The target is a DUF222 domain-containing protein from Corynebacterium.

Target sequence: MVPMWGQSDGREDGSEVEDILARLSVAEREILTREGESFPRAMLEKEVAAGSDDTEKIARMTAIVGTWLNTNTGSVWEVGPLEDTRYSRRFGVGVARQSDGSFTPLVTAVEDIVSADGNRSDLLDRLQSFAEFDRRQYLKRS

Starting minibinder: MSRKNERKVYKVARIFRREIARDAARRGRTVVLRVLEGIEESAPNALFGVYKVRLDDGSIARYELTYNIDTGEVTIRKVQ

Here is the predicted structure of the unmutated complex.
Amino acid sequence: MVPMWGQSDGREDGSEVEDILARLSVAEREILTREGESFPRAMLEKEVAAGSDDTEKIARMTAIVGTWLNTNTGSVWEVGPLEDTRYSRRFGVGVARQSDGSFTPLVTAVEDIVSADGNRSDLLDRLQSFAEFDRRQYLKRS
Amino acid sequence: MSRKNERKVYKVARIFRREIARDAARRGRTVVLRVLEGIEESAPNALFGVYKVRLDDGSIARYELTYNIDTGEVTIRKVQ
């Protein structure tokens, strides 16, 4: 279960993000926020393979990727509108770069990876390539 | 919202995020979290957006923005 489902009518200062981040250990947060830390491919693969349900996987993987992206691309968490709107899936929980406002819809990308059949490695490759490109652009500008 | 304007929502949201970041910076603040409350057609040629943001000092700000589809003009108002 994605914690932002149907919850944006409360609009409570990003409580959805706080719920997601609470699923990371102190050690995991420390690794993800180190300067120069590689994209967390191994952590994501481990979570996909875990025995937890899809809701837990989606929440943890979103927290993993978003925490790394915020550190490495100068991005901030953003919560979008309710899923029952025509564009809500594109705006759910994600991150947006401070420099230009570009948004990455992390929950949607992670849901696709968790539910994938036969192309999960390709989806992870695309996410990693996108994230590493964003970091390179950020390093050029900073 | 019209089908024509639905395709513009991603572009307009990106524009709104930049304007919010710029306004916060003019006030000496950094946005650390945003909540998009919605983007709506306020007229056939205009989109209106509302964001709630948490700033680096822990305060909460509310921004109202408009985008004129015909001219590309953006207005921004911090309401808190």

All structures and binding effects described here, however plausible, were computed rather than measured.

## Candidate 1: Val9Gln/Tyr10Trp/Arg17Trp

In the binder's first helix, Val9 and Tyr10 rested against target Phe91, while Arg17 formed a salt bridge with target Glu78 and hydrogen-bonded to the target's Gly101 backbone. The triple mutant was predicted to fall far short of the working design, at this point the starting sequence. It had no reliable pose. Tryptophan cannot replace arginine's charge, and glutamine suits an aromatic neighbour less than valine does, so either could have contributed.

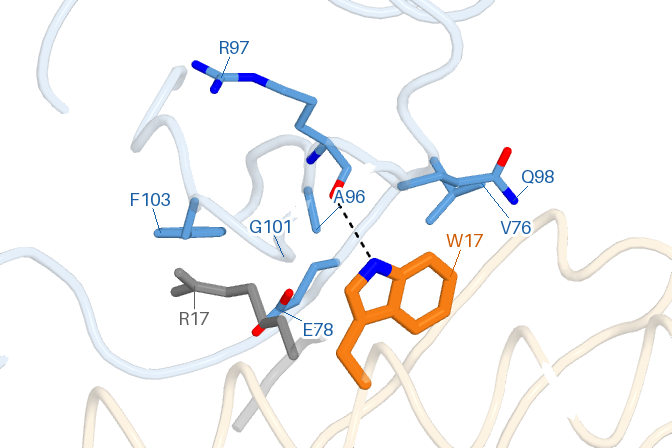
Arg17Trp near target Glu78, Gly101 and Phe103, with the old side chain gray, the new one orange and target residues blue. These views use one predicted model apiece and draw its polar contacts as dashes; the discussion ignores those that don't recur across predictions.

## Candidate 2: Val31His/Arg34Val/Lys52Asp

Arg34, on the binder's first strand, paired through its backbone with target Trp77 and Val79 and salt-bridged target Glu78. Binder Val31 and Lys52 only grazed the target. Against the working design, this candidate likely lost heavily on binding. No dependable complex emerged, leaving the cause unresolved, although the new aspartate might have repelled target Asp13.

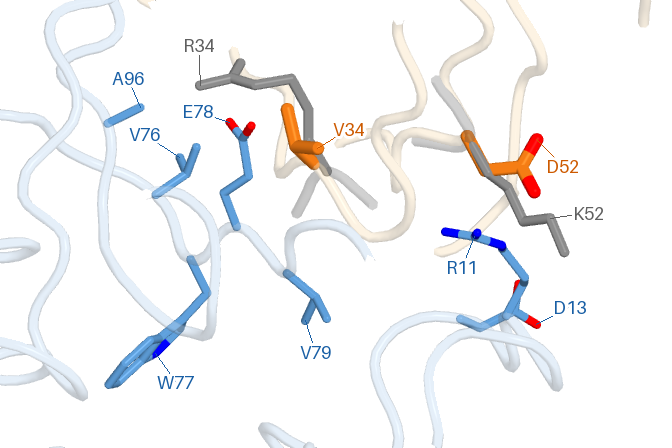
Arg34Val and Lys52Asp laid onto the earlier pose, near target Asp13 and Glu78.

## Candidate 3: Val12Ile/Leu33Ser/Arg34Ile

Binder Leu33 lay against target Val17 and Trp77, next to the strand-pairing Arg34, while binder Val12 had no steady contact. This variant seemed, in the predictions, to bind far less strongly than the working design. Its placement was uncertain. A small, polar serine probably gave up leucine's hydrophobic packing, but that mutation was not tested alone.

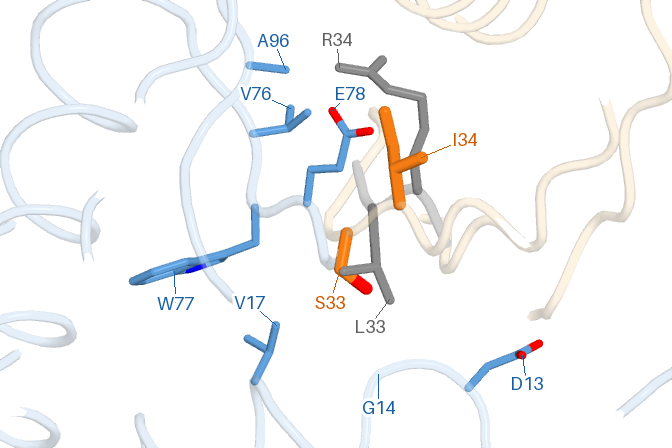
Arg34Ile and Leu33Ser near target Val17, Trp77 and Glu78.

## Candidate 4: Val35Leu

Val35, on the binder's first strand, touched target Val79. The binder carrying leucine there was predicted to underperform the working design. It found no convincing pose, suggesting that compact, beta-branched valine, a good strand former, fitted this setting better.

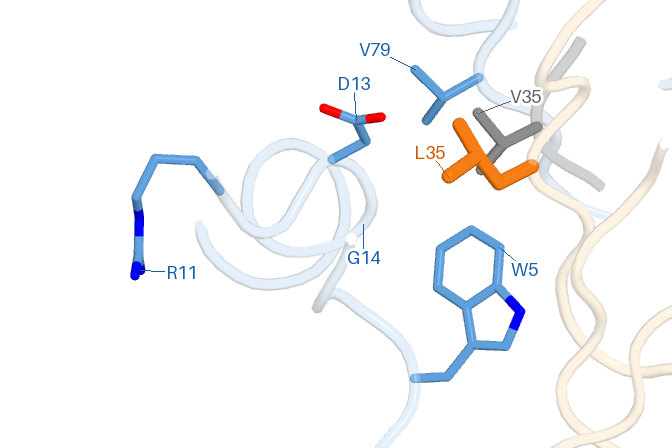
Val35Leu near target Asp13 and Val79.

## Candidate 5: Glu6Leu/Glu37Gln/Lys52Arg

Neither binder glutamate had a steady contact, and Lys52, on the second strand, just brushed target Asp13. Against the working design, the candidate likely tied on binding, and it was not kept. In a shifted pose, Gln37 touched target Glu12 and Arg52 hydrogen-bonded to that residue's backbone, apparently without net benefit.

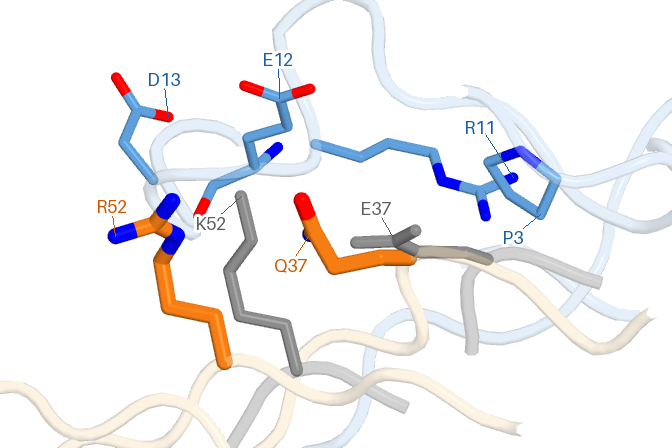
Glu37Gln and Lys52Arg near target Glu12 and Asp13.

## Candidate 6: Arg14Ser/Ala21His/Arg34Glu

On the binder's helix, Arg14 lay against target Gly101 and Ser102, and Ala21 grazed target Gln98. Binder Arg34 still bridged to target Glu78. The variant appeared to bind far more weakly than the working design in the modelling. No clear pose was found, and putting glutamate beside target Glu78 plausibly turned attraction into repulsion.

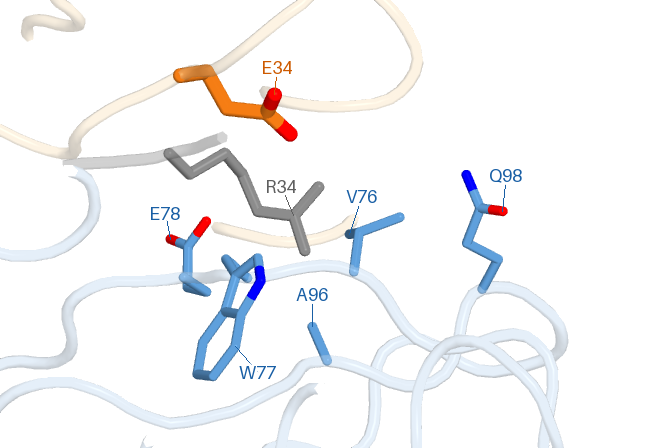
Arg34Glu near target Val76, Trp77 and Glu78.

## Candidate 7: Val31Ile

Val31, in a binder loop, lightly touched target Val76 and Gln98. With isoleucine there, the binder was predicted to outperform the working design, and it took its place. The loop contacts stayed light, but binder Tyr51 gained a hydrogen bond to target Glu78, so the benefit may have been indirect.

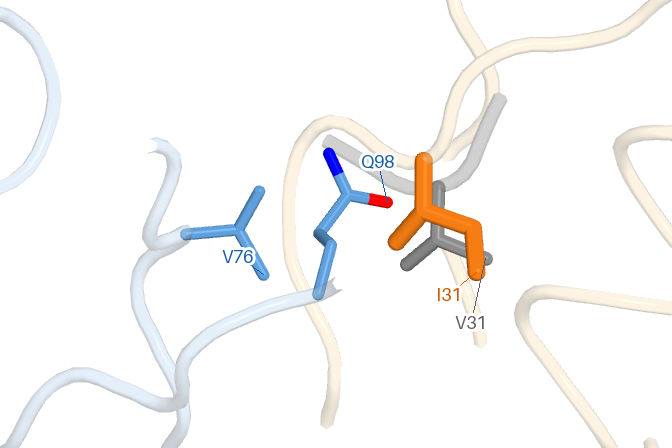
Val31Ile near target Val76 and Gln98.

## Candidate 8: Arg14Ile

Binder Arg14 reached from the helix to target Gly101 and Ser102. Against the new working design, Arg14Ile likely lost on binding. Isoleucine kept only the glycine contact, and the pose shifted, separating binder Tyr10 from target Phe91 and breaking binder Tyr51's hydrogen bond. A long, polar side chain probably suits this acidic turn of the target better.

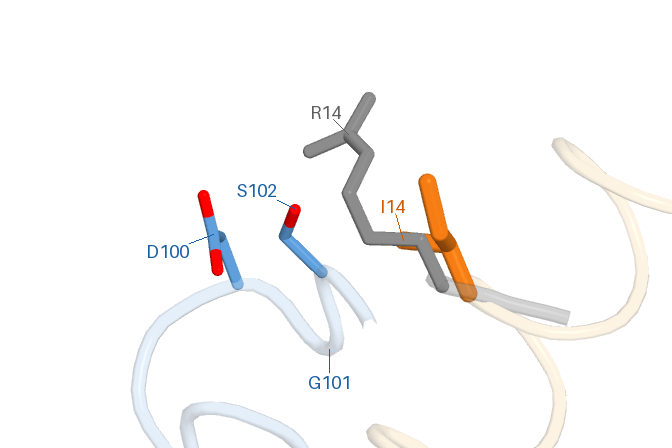
Arg14Ile near target Asp100, Gly101 and Ser102.

## Candidate 9: Glu37Met/Gly49Ala/Lys52Asn

In the working design, Glu37 grazed target Pro81, Gly49 had no steady contact, and Lys52 salt-bridged target Asp13. The computed result suggested stronger binding for the variant, and all three mutations were carried forward.

Met37 settled against target Glu12, whose backbone hydrogen-bonded to Asn52. The pose shifted, bringing binder Val9 and Ile39 onto target Trp5. Removing a negative charge near this acidic loop may have helped, though the credit cannot be divided.

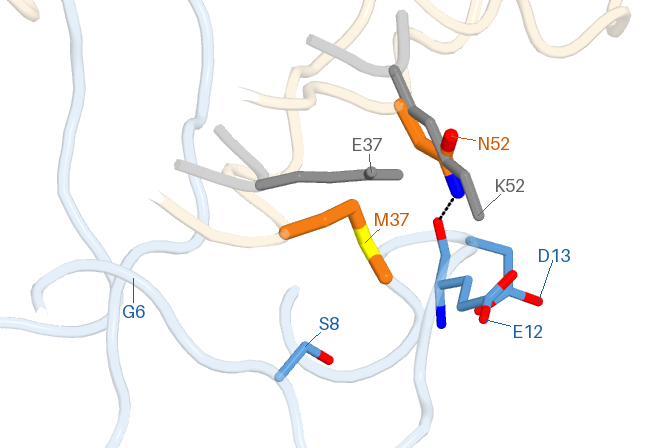
Glu37Met and Lys52Asn near target Glu12 and Asp13.

## Candidate 10: Leu36Met/Met37Gln/Ile39Tyr

Along the binder's first strand, Leu36 paired with target Val79 and touched target Pro81, Met37 met target Glu12, and Ile39 held target Trp5 through packing and a backbone hydrogen bond. This binder was predicted to underperform the working design. Met36 and Tyr39 both reached target Leu82, but target Trp5 lost its backbone bond and its contact with binder Val9, which perhaps outweighed the added packing.

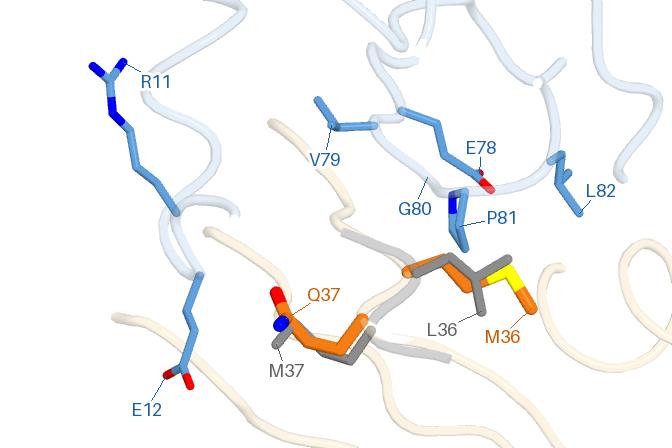
Leu36Met and Met37Gln near target Glu12, Val79, Pro81 and Leu82.

## Candidate 11: Ile39Asn

Here only binder Ile39, the partner of target Trp5, changed. Against the working design, the mutation likely lost by a wide margin on binding. No trustworthy pose remained. Asparagine is polar and a poor strand former, so it may have weakened both the packing and the strand itself.

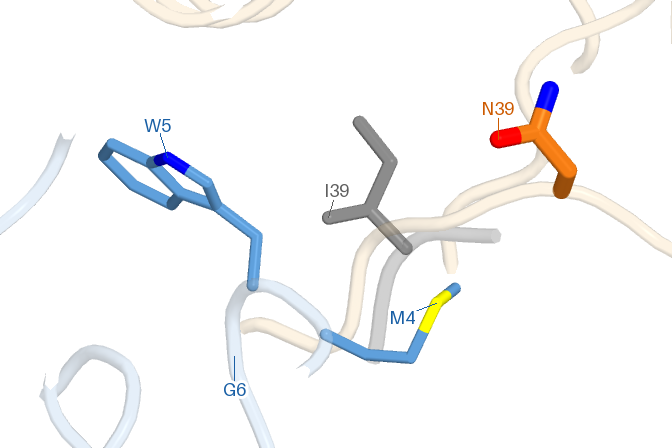
Ile39Asn laid onto the earlier pose, near target Trp5.

## Candidate 12: Val35Ile/Leu36Lys/Arg54Met

Binder Val35 and Leu36 sat against target Val79 and Pro81, while Arg54, on the second strand, bonded to the target's Asp13 backbone and Glu18 side chain. The variant was expected to bind far less strongly than the working design.

In a shifted pose, Lys36 salt-bridged target Glu78 and Asp84, and Ile35 and Met54 touched target Trp5. However, binder Val9, Met37 and Ile39 lost their packing, and Arg54's polar bonds were gone. The new salt bridges apparently could not compensate.

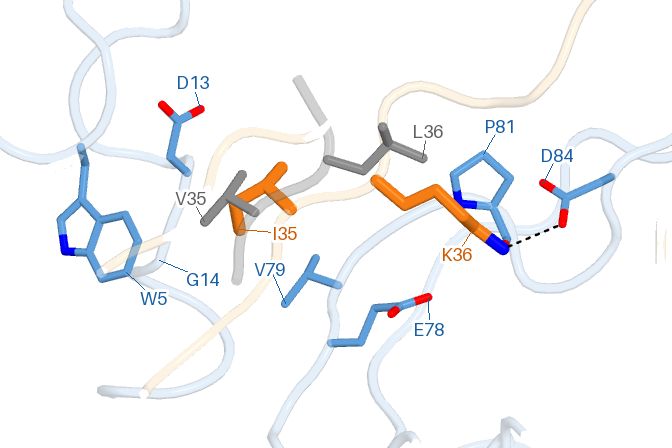
Leu36Lys and Val35Ile near target Trp5, Glu78 and Asp84.

## Candidate 13: Arg3Glu/Arg34Ile/Val35Leu

Arg3, early in the binder's helix, grazed target Tyr87. Arg34 bridged to target Glu78, and Val35 touched target Val79. The binder carrying these mutations was predicted to outperform the working design and replaced it.

Ile34 kept the backbone pairing and lay against target Val76 and Glu78, so the salt bridge was dispensable here. Leu35 added contacts with target Glu12 and Asp13. As the pose shifted, binder Val9, Tyr10 and Ala13 met target Tyr87, Arg90 and Phe91, respectively. Better seating of the helix may explain the gain. Val35Leu had lost on its own, so it was either context-dependent or carried by its companions.

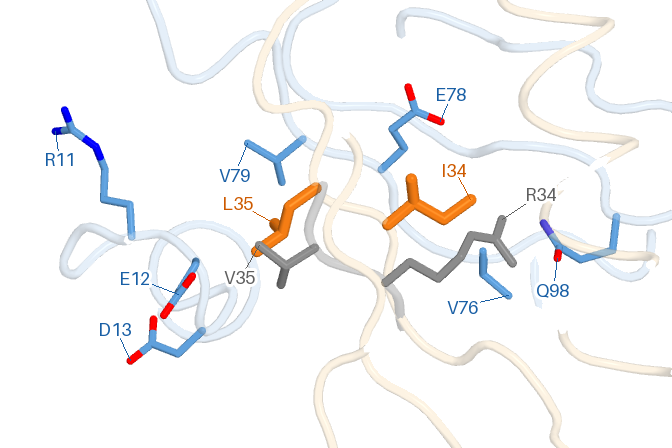
Arg34Ile and Val35Leu near target Glu12, Val76, Glu78 and Val79.

## Candidate 14: Tyr10Arg

Binder Tyr10 now leaned on target Arg90. Against the working design, Tyr10Arg likely lost on binding. The arginine found no steady partner, binder Ala13 left target Phe91, and binder Arg62 lost a salt bridge to target Glu12. Replacing an aromatic ring with a positive charge beside another arginine probably traded packing for repulsion.

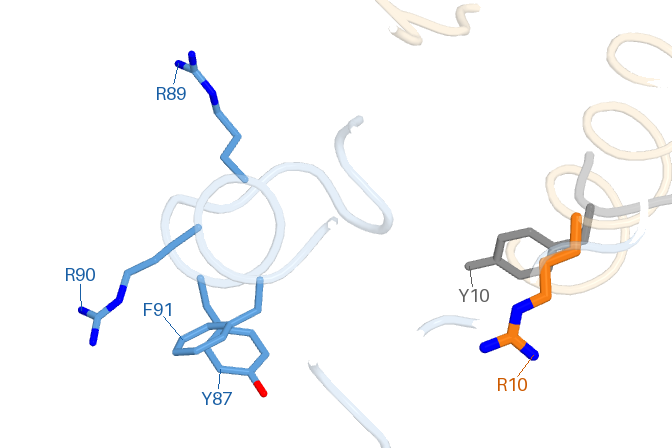
Tyr10Arg near target Arg90 and Phe91.

## Candidate 15: Leu35Val/Gly38Ser/Glu40Lys

On the binder's first strand, Leu35 touched target Glu12, Asp13 and Val79, Gly38 skimmed target Trp5 and Pro81, and Glu40 rested on that tryptophan. This variant seemed, by prediction, to bind far more strongly than the working design, and it was adopted.

The restored Val35 contacted target Val79 and Leu82, Ser38 met target Glu83, and Lys40 only brushed target Asp84 and Tyr87. Binder Met37 gained a backbone hydrogen bond with target Leu82, and binder Leu33 picked up target Gly14 and Val17. Longer strand pairing plausibly drove the gain, perhaps aided by the charge reversal near acidic target residues.

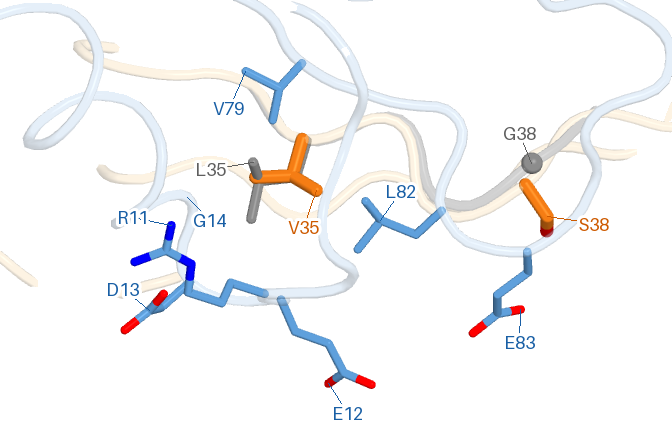
Leu35Val and Gly38Ser near target Val79, Leu82 and Glu83.

## Candidate 16: Ala13Ile/Met37Gln/Arg54Phe

Binder Ala13 touched target Phe91, Met37 paired with target Leu82 and Glu83, and Arg54 bonded to the target's Asp13 backbone. The mutant was predicted to fall far behind the working design. It docked differently, with Ile13 still on target Phe91 but Gln37 against target Phe130 and Phe133, and Phe54 against target Arg126. Together, the mutations apparently undermined the strand pairing.

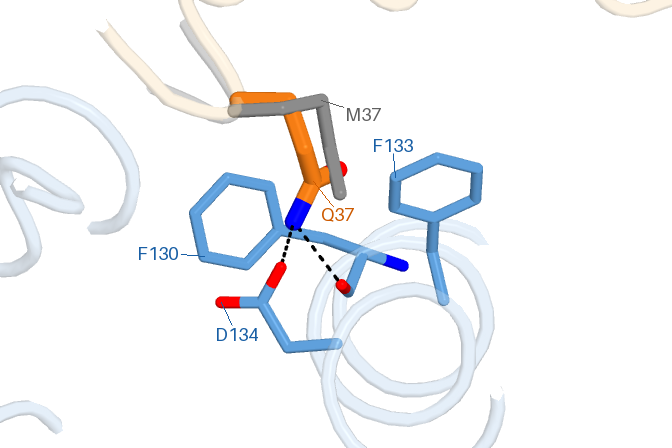
Met37Gln near target Phe130, Phe133 and Asp134, with the old binder laid onto the new pose.

## Candidate 17: Glu6Met/Met37Gln/Lys40Arg

Glu6, in the binder's helix, now sat against target Tyr87, Arg89 and Arg90. Met37 lay on target Glu12 and Leu82, while Lys40 made only glancing contacts. Against the working design, this candidate likely lost badly on binding. Met6 and Gln37 hardly reached the target, Arg40 touched target Met4, and binder Val35 left target Val79. Losing both the acid beside the target's arginines and methionine's strand packing is a plausible cause.

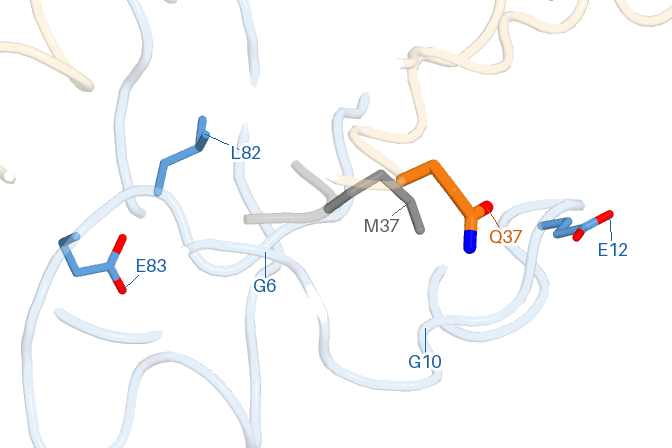
Met37Gln near target Glu12, Leu82 and Glu83.

## Candidate 18: Glu6Lys/Arg14Leu/Arg17Glu

Binder Glu6 faced target Arg89 and Arg90, while binder Arg14 and Arg17 salt-bridged target Asp100 and Glu78, respectively. The modelling suggested far weaker binding than the working design's. No reliable pose formed, probably because two charge reversals and the removal of a third charge spoiled the helix's electrostatic match.

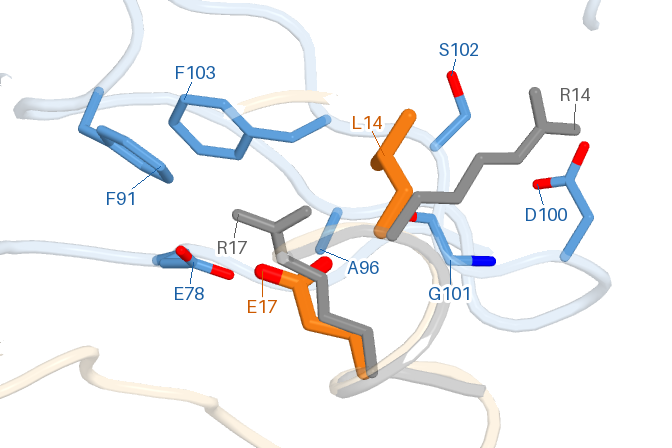
Arg17Glu and Arg14Leu laid onto the earlier pose, near target Glu78, Asp100 and Phe103.

## What this target wants from a binder

Candidate 15 was the best design overall, predicted to bind far better than the start. It carried Arg3Glu/Val31Ile/Arg34Ile/Glu37Met/Gly38Ser/Glu40Lys/Gly49Ala/Lys52Asn.

Final sequence: MSEKNERKVYKVARIFRREIARDAARRGRTIVLIVLMSIKESAPNALFAVYNVRLDDGSIARYELTYNIDTGEVTIRKVQ

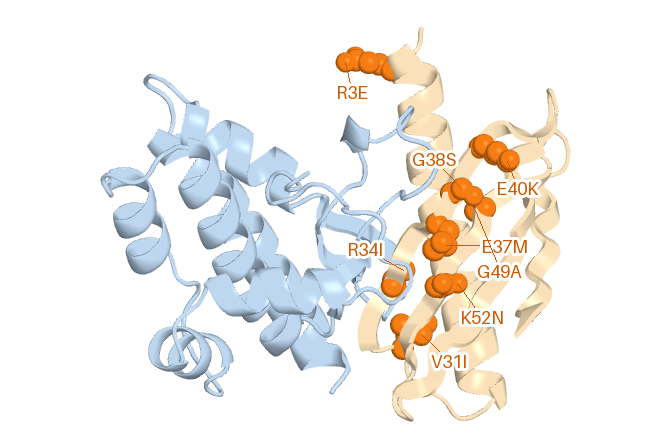
The final complex, with the target pale blue, the binder pale orange and side chains that differ from the start as orange spheres.

The predictions favored a binder strand whose backbone paired along the target from Trp77 to Glu83. Its side chains were mostly hydrophobic: Leu33, Ile34, Val35, Leu36, Met37 and Ile39, with a small serine at 38. Isoleucine at loop position 31 helped on its own, and binder Asn52 and Arg54 supplied hydrogen bonds to the target's Glu12 and Asp13 backbone.

On the binder's helix, they favored Val9, aromatic Tyr10 and small Ala13 around target Phe91, flanked by complementary charges: Glu6 toward target Arg89 and Arg90, Arg14 toward target Asp100, and Arg17 toward target Glu78.

Single mutations argued against arginine at binder position 10, isoleucine at 14, asparagine at 39 and, in the starting context, leucine at 35. Combined mutations argued, less conclusively, against polar replacements for binder Leu33, Leu36 or Met37, and against acids facing target Glu78. Extra contacts did not improve predicted binding when they came at the cost of backbone pairing.